Nanobody design against a Flavobacterium META domain protein

The target was a META domain-containing protein from Flavobacterium, and the sequence used may represent just one domain of it. Its site combined a surface of strands with neighbouring loops, offering a mix of charged, polar and hydrophobic side chains. The binder was a 116-residue nanobody (VHH).

Target sequence: MKKLIVLFILVLISSCKSGKPAEPQFTKTGALDGNWVLEFVSGGDMQTLYPGNAPTLFVDLKQNRASGKNGCNNYSGPITVVGNRLNFSENMISTKMFCPGEGEKTYMNAIQKVNAFDIGTDGKLVLISGDIVVMRFVKN

Starting nanobody: QVQLVESGGGLVQPGGRLRLSCAASGFTSPLELVQWYRQSPGTERELVAAILPPFGLTDYGDSVKGRFTISRDNAKTTVYLEMNSLKPEDTATYYCSAIAGLKEYWGRGTQVTVSS

Computed backbone of the complex, before any changes:
């Protein structure tokens, strides 16, 4: 496509070594889909924030929605994903059970800061705000 | 017009079962969250169960966990509360609440009475 056309022109001009253009980001984007369990969040200690079950993230790329547990309540809402860019809607909805501690607030604040993701060679999902990893998940 | 209508309440003996329905009609936005609340006279309204219909995720209040089940019929846009092993303390008016299009909607309630 545009990158292939650009690389083709550069190869004709510069005789660059063979190299495939970057694949469309569909392989990393596709790997985002599915179920994840929180392992790290900026702003607190996991054992203190989540003494019970760790928060979860379910990504449904067919519907462009995310859901899961935020440490206590279930949450759900729209996401946008373009390449490695990821944004959670400002209007994420959650159930309203009473929840002591800072775990729910910390989780929901963290996802609102996210603007990118990456999946490392270890298969873990990192959610990124600017150039700072704010959350890390393991695949379930 | 937008409407949530609860049904299925009634009088039942302790240990009995009931199924409540919350029928949604007139909504132009998807239901994002559907909840069942209950309230007895002189008490605060208590959250009983919740479902996020797009994903089918559920939550329950401690007093009903293991006895009540919330579920959705995707074909009919109806949410159910299956109530098993009913106790006199489950006696209340049960209300359906939903969030759609960033707005919260409430039904008028259905009475459940558990008495021998």
């Amino acid at each position: 496509m545009k990158k292939l056309i650009v690389l083709f022109i550069l190869v004709l001009i510069s005789s660059c070594k063979s190299g495939k253009p970057a694949e469309p980001q569909f392989t990393k984007t596709g790997a985002l889909d599915g179920n994840w369990v929180l392992e790290f969040v900026s702003g607190g200690d996991m054992q203190t924030l989540y003494p019970g079950n760790a928060p979860t993230l379910f990504v449904d790329l067919k519907q462009n929605r995310a859901s899961g547990k935020n440490g206590c309540n279930n949450y759900s809402g729209p996401i946008t994903v373009v390449g490695n860019r990821l944004n959670f809607s400002e209007n994420m909805i959650s159930t309203k059970m009473f929840c002591p501690g800072e775990g729910e607030k910390t989780y929901m604040n963290a996802i609102q800061k996210v603007n990118a993701f990456d999946i490392g060679t270890d298969g873990k999902l990192v959610l990124i705000s600017g150039d700072i990893v704010v959350m890390r998940f393991v695949k379930n | 017009q937008v409407q949530l209508v609860e049904s299925g309440g009634g009088l039942v003996q302790p240990g009995g079962r009931l199924r409540l329905s919350c029928a949604a009609s007139g909504f132009t936005s998807p239901l994002e969250l559907v909840q069942w609340y209950r309230q007895s006279p002189g008490t605060e309204r208590e959250l009983v169960a919740a479902i996020l219909p797009p994903f089918g995720l559920t939550d329950y209040g401690d007093s009903v966990k293991g006895r009540f089940t919330i579920s959705r019929d995707n074909a009919k846009t109806t949410v159910y509360l299956e109530m098993n092993s009913l106790k006199p303390e489950d006696t209340a008016t049960y209300y359906c609440s939903a969030i759609a299009g960033l707005k919260e909607y409430w039904g008028r309630g259905t009475q459940v009475t558990v008495s021998s």

All structures here were computed, and every statement about tighter or weaker binding rests on a prediction for the modelled interface, with nothing measured. Residues are numbered sequentially along each chain, without an antibody numbering scheme.

In the starting model, the nanobody's CDR2 lay against target residues R65, S67, K69, N74, Y75 and T95. CDR1 reached the target's R65, I93 and T95, while CDR3 reached N91, I93 and K96. The binder's framework residue L47 rested on target K96 and M97. Each variant was built from, and compared with, the best design up to that point, called the template. Edits always refer to the nanobody.

1. L52A, in CDR2, was predicted to bind more weakly than the starting design. The leucine had packed against target N74 and Y75, and alanine leaves only a methyl group to cover that surface. The variant could not be placed on the target with confidence, so its contacts were unknown, but lost packing was a reasonable explanation. The template stayed as it was.

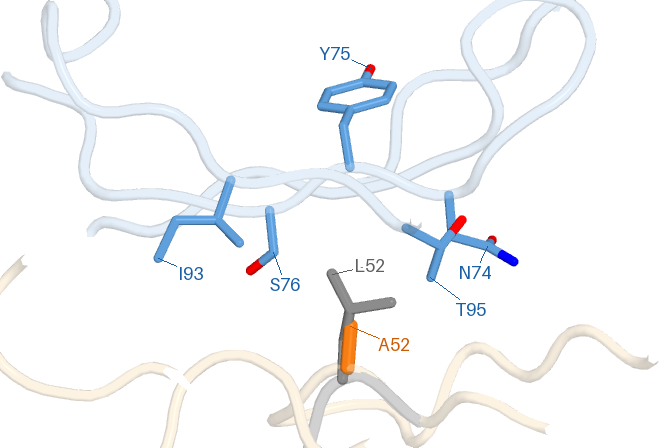
L52A with the variant overlaid on the template's pose, showing the old side chain in gray, the new one in orange, and target N74, Y75, S76, I93 and T95 in blue. Only one of the repeated predictions is pictured each time, with dashes for its possible hydrogen bonds; the text goes by what most predictions agree on, which may be fewer bonds.

2. E32P/L102A changed CDR1 and CDR3 together, and the prediction was for weaker binding. Binder E32 had formed a salt bridge with target R65 and packed on I93, while binder L102 had leaned on target N91. Proline removes the charge and constrains the backbone, and alanine shortens the side chain's reach. Either could have hurt. No reliable pose emerged, the effects could not be separated, and both edits were dropped.

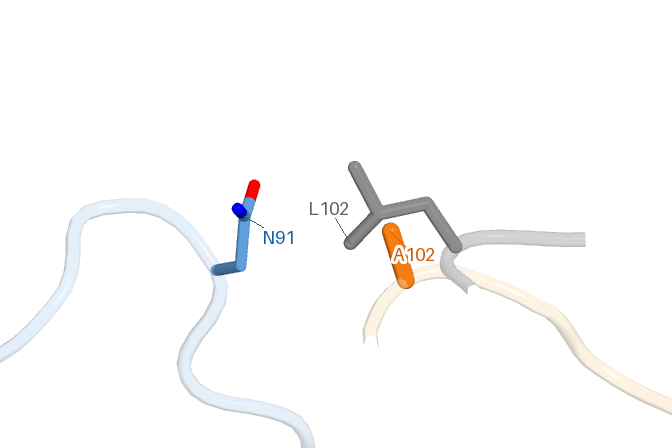
The L102A edit beside target N91.

3. With E104T, in CDR3, the nanobody was predicted to bind more weakly. The glutamate had made a salt bridge with target K96, which a short, neutral threonine cannot do. That loss may have been the cause, although the modelled complex was too uncertain to confirm it. E104 was retained.

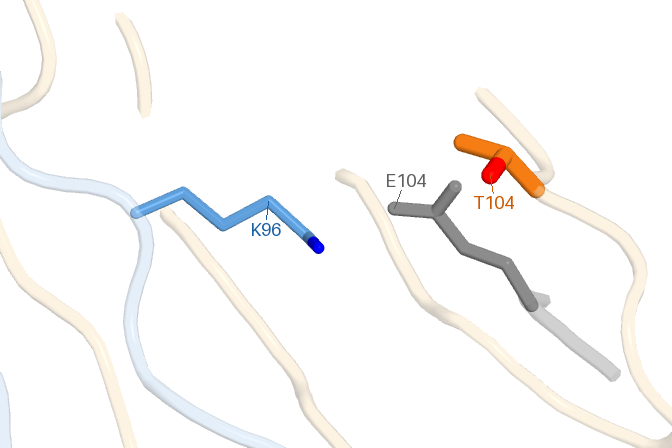
E104T and the target's K96.

4. E104D was also predicted to bind more weakly, and was set aside. Aspartate keeps the negative charge that had paired with target K96, but holds it one methylene closer to the backbone. Again there was no trustworthy pose to inspect. Taken with the threonine result, this suggested that glutamate's length mattered here and that charge alone was insufficient.

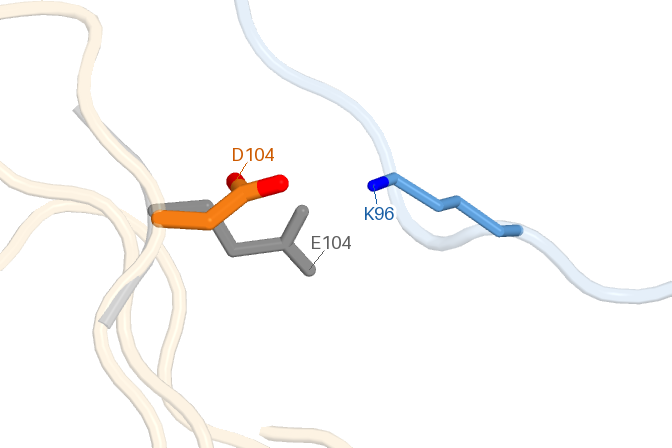
E104D near target K96, with the variant superimposed on the template's pose.

5. Weaker binding was predicted for L33Y, in CDR1. Leucine had packed against target T95, in one of the site's loops. Tyrosine is longer, more rigid and polar at its tip, so it may have fitted poorly in that space. The model did not settle on a convincing arrangement, which left crowding as a guess. Leucine stayed.

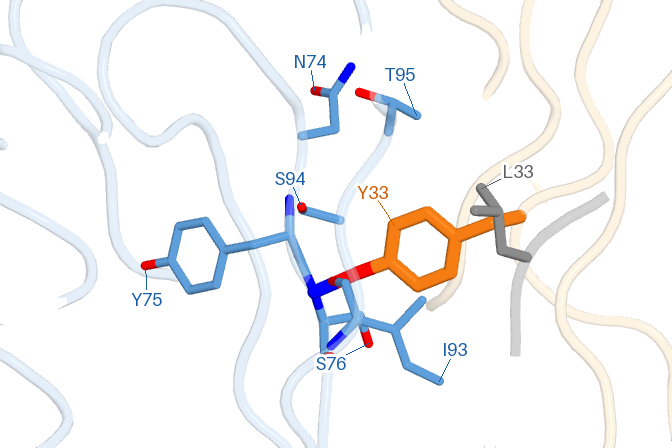
L33Y with target N74, Y75, S76, I93, S94 and T95.

6. The CDR2 edit D59S gave a variant predicted to bind more weakly. The aspartate had formed a salt bridge with target K69 and hydrogen bonds to T95 and to both the side chain and backbone of N74. Serine can hydrogen bond, but it is shorter and uncharged, and probably could not sustain that network. Its own contacts could not be read reliably, and D59 was kept.

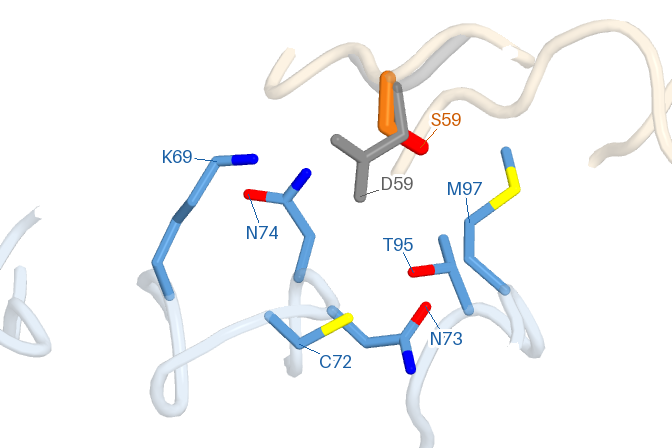
D59S overlaid on the template's pose, among target K69, C72, N73, N74, T95 and M97.

7. L52S, in CDR2, was predicted to bind more weakly than the template, which was still the starting design. A small polar side chain replaced the leucine that had covered target N74 and Y75, and the resulting pose was uncertain. Since alanine had also lost ground, the likeliest reading was that this spot needed hydrophobic bulk, for which a hydroxyl was no substitute.

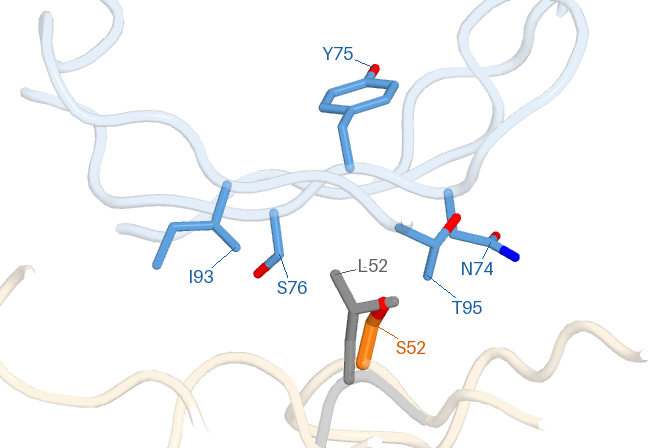
L52S superimposed on the template's pose, with target N74, Y75, S76, I93 and T95.

8. P53V, in CDR2, was predicted to bind far more tightly and became the new template. Neither proline nor valine made steady contact with the target, so direct contacts at this position did not explain the gain. Elsewhere, binder Q35 began to pack on target K96 and hydrogen bond to its backbone. Removing one of two consecutive prolines may have let CDR2 relax and the whole nanobody seat differently, but that was only an inference.

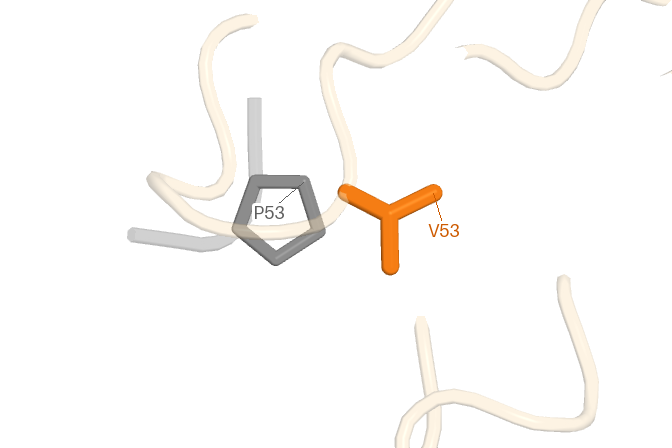
P53V, with no target residue close enough to be drawn.

9. Next came P54E, also in CDR2, which was predicted to bind more tightly. Proline had only grazed target R65, whereas glutamate packed against it and formed a salt bridge. Binder E32 lost its own salt bridge to that arginine, so R65 had effectively changed partners. The benefit may have come from closer engagement of R65, from a freer backbone, or from both. The template now carried P53V/P54E.

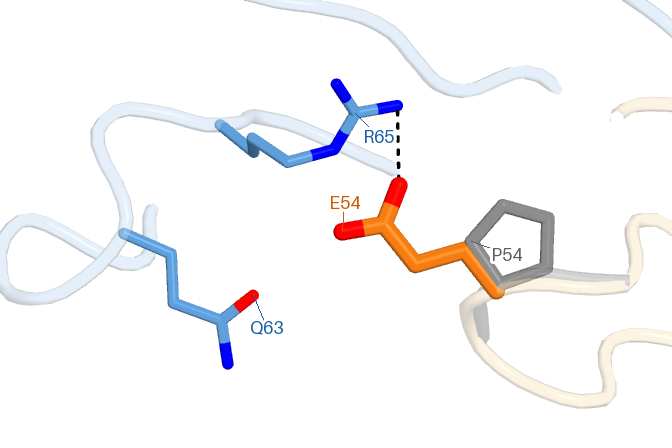
P54E next to target Q63 and R65.

10. I99T, in CDR3, left predicted binding about the same. Isoleucine had packed on target I93, and threonine did too. Both side chains branch at the beta carbon, and the smaller, more polar one apparently supplied enough surface for this contact. With no clear advantage to the edit, the template kept I99.

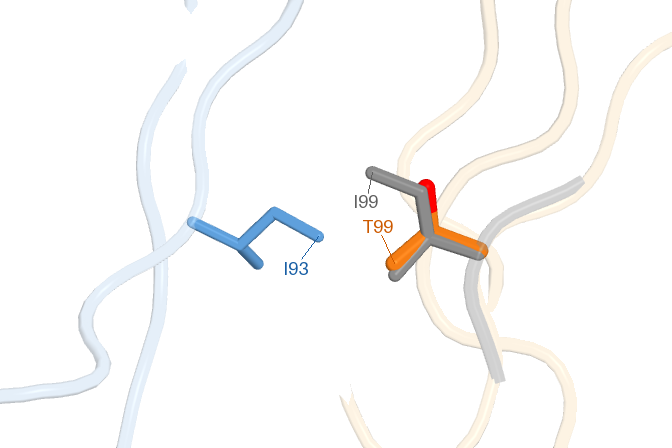
I99T against target I93.

11. The CDR2 pair E54W/F55Y was predicted to bind more tightly. Tryptophan gave up the glutamate's salt bridge but still packed on target R65, as a broad aromatic ring can against arginine, and binder E32 regained its salt bridge there. Binder F55 had packed on target R65, S67 and S76. Tyrosine kept R65 and S67, left S76, and added packing on F58 and D60 along with a hydrogen bond to D60. Binder L52 lost a contact with target S94. The new hydrogen bond was a plausible contributor, but neither edit could be credited alone. Both joined V53 in the template.

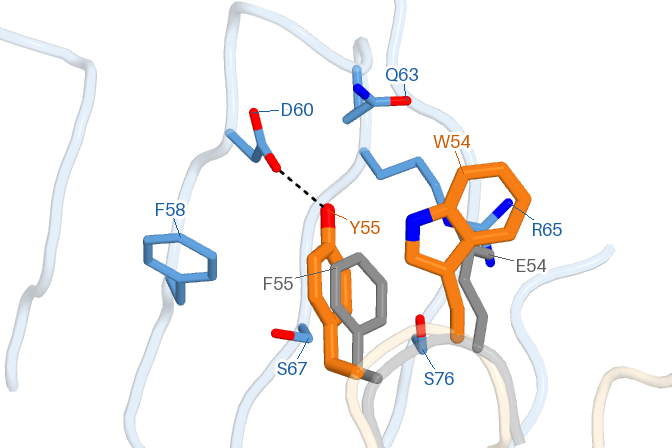
E54W/F55Y with target F58, D60, Q63, R65, S67 and S76.

12. For W54Q, the CDR2 change was predicted to make the nanobody bind more weakly. Tryptophan had rested on target R65, while glutamine found no steady partner, and binder Y55 also stopped packing on target D60. Glutamine has neither a large ring nor a negative charge, which may be why it failed to hold the arginine. W54 remained.

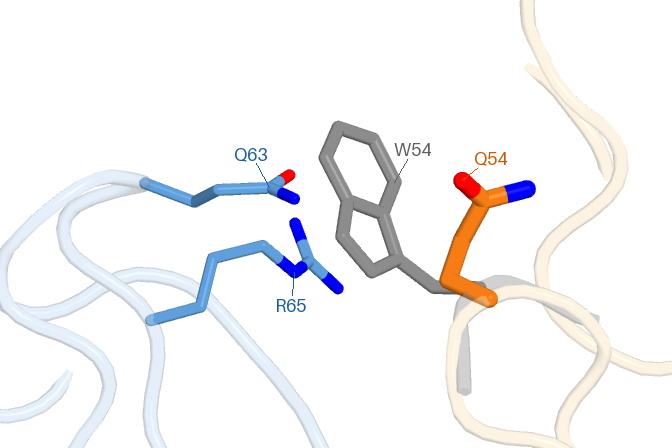
W54Q alongside target Q63 and R65.

13. E32D/D59E, in CDR1 and CDR2, was predicted to bind far more weakly, although both edits preserved charge. The shorter D32 still packed on target I93 but lost the salt bridge with R65. The longer E59 kept the K69 salt bridge, a hydrogen bond to N74 and packing on T95 and M97, yet lost the hydrogen bonds to T95 and the N74 backbone. Each acid seemed to have had the length its partners required, though the share of the damage due to each edit was unknown. Neither was carried forward.

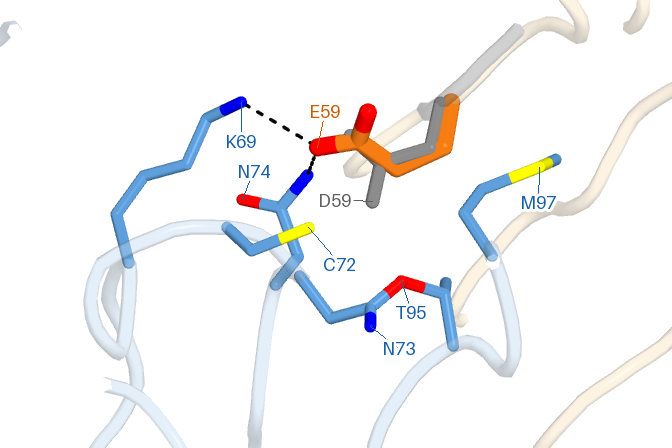
The D59E edit among target K69, C72, N73, N74, T95 and M97.

14. Far weaker binding was predicted for Y55W, in CDR2. Tryptophan packed on the same target residues as tyrosine, namely F58, D60, R65 and S67, but the hydrogen bond to D60 disappeared. Binder L52 recovered its contact with target S94, which evidently did not compensate. The result pointed to the value of the tyrosine hydroxyl, although the larger ring may also have sat awkwardly. The template kept Y55.

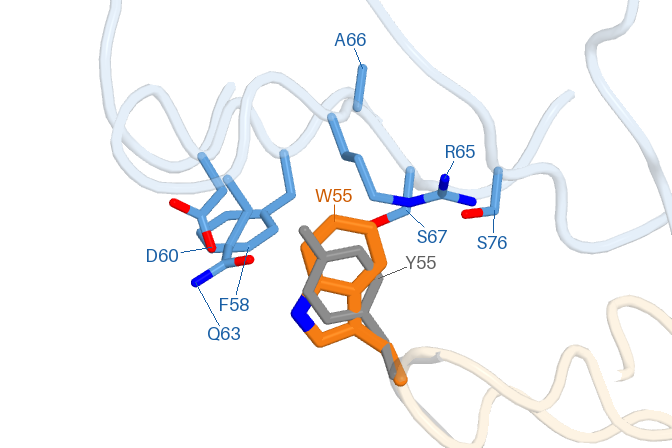
Y55W with target F58, D60, Q63, R65, A66, S67 and S76.

15. W54D, in CDR2, was predicted to bind about as tightly as the template. Like tryptophan, aspartate packed on target R65, and it added a salt bridge to that residue and a hydrogen bond to S76. Binder E32 lost its R65 salt bridge, just as it had with glutamate at 54. The gains and losses appeared to cancel, suggesting that an acid and a large aromatic were alternative ways to engage the arginine. W54 stayed.

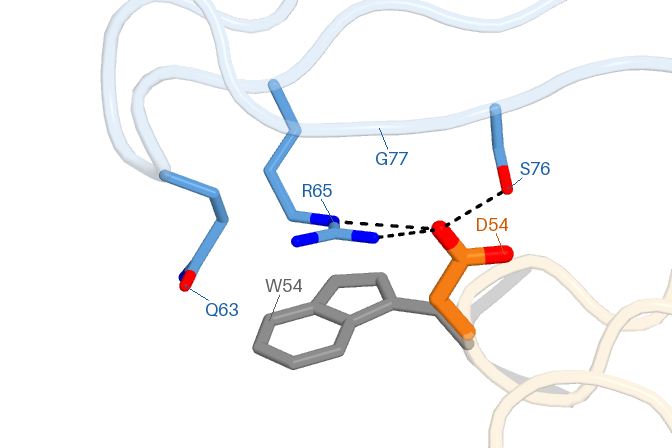
W54D with target Q63, R65, S76 and G77.

The best design overall was variant 11, which differed from the start by P53V/P54W/F55Y, all in CDR2. It was predicted to bind far more tightly than the starting nanobody, and its interface was modelled with confidence.

Final nanobody: QVQLVESGGGLVQPGGRLRLSCAASGFTSPLELVQWYRQSPGTERELVAAILVWYGLTDYGDSVKGRFTISRDNAKTTVYLEMNSLKPEDTATYYCSAIAGLKEYWGRGTQVTVSS

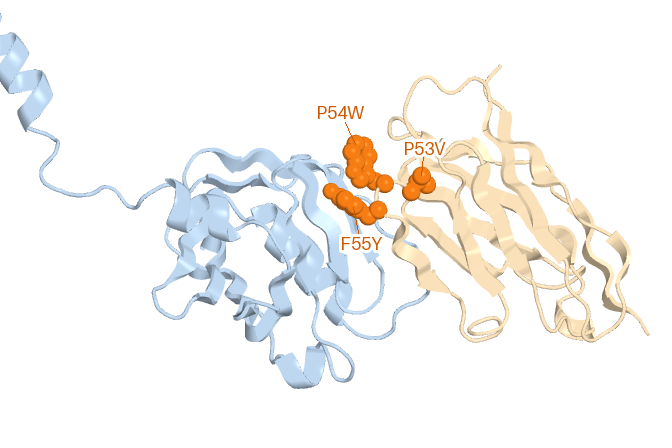
The whole final complex, with the target in pale blue, the nanobody in pale orange and the side chains that differ from the start as orange spheres.

For this target, the predictions favored an interface carried mainly by CDR2. They preferred leucine at binder position 52 against target N74 and Y75, valine over proline at 53, and tyrosine at 55 with its hydroxyl directed at target D60. Aspartate suited position 59, where it tied together target K69, N74 and T95. Target R65 was best served by tryptophan at 54 together with a salt bridge from E32, or about equally by aspartate at 54. Outside CDR2, leucine at 33 suited target T95, and Q35 engaged target K96. Glutamate was preferred at 104, although its starting salt bridge was not among the final model's contacts. Position 99 accepted either isoleucine or threonine.

The predictions argued against small residues at 52, tyrosine at 33, glutamine at 54, tryptophan at 55 and serine at 59, and against changing E32 and L102 together to proline and alanine. They also discouraged treating aspartate and glutamate as interchangeable, since the swap at 104 and the paired swaps at 32 and 59 both weakened predicted binding.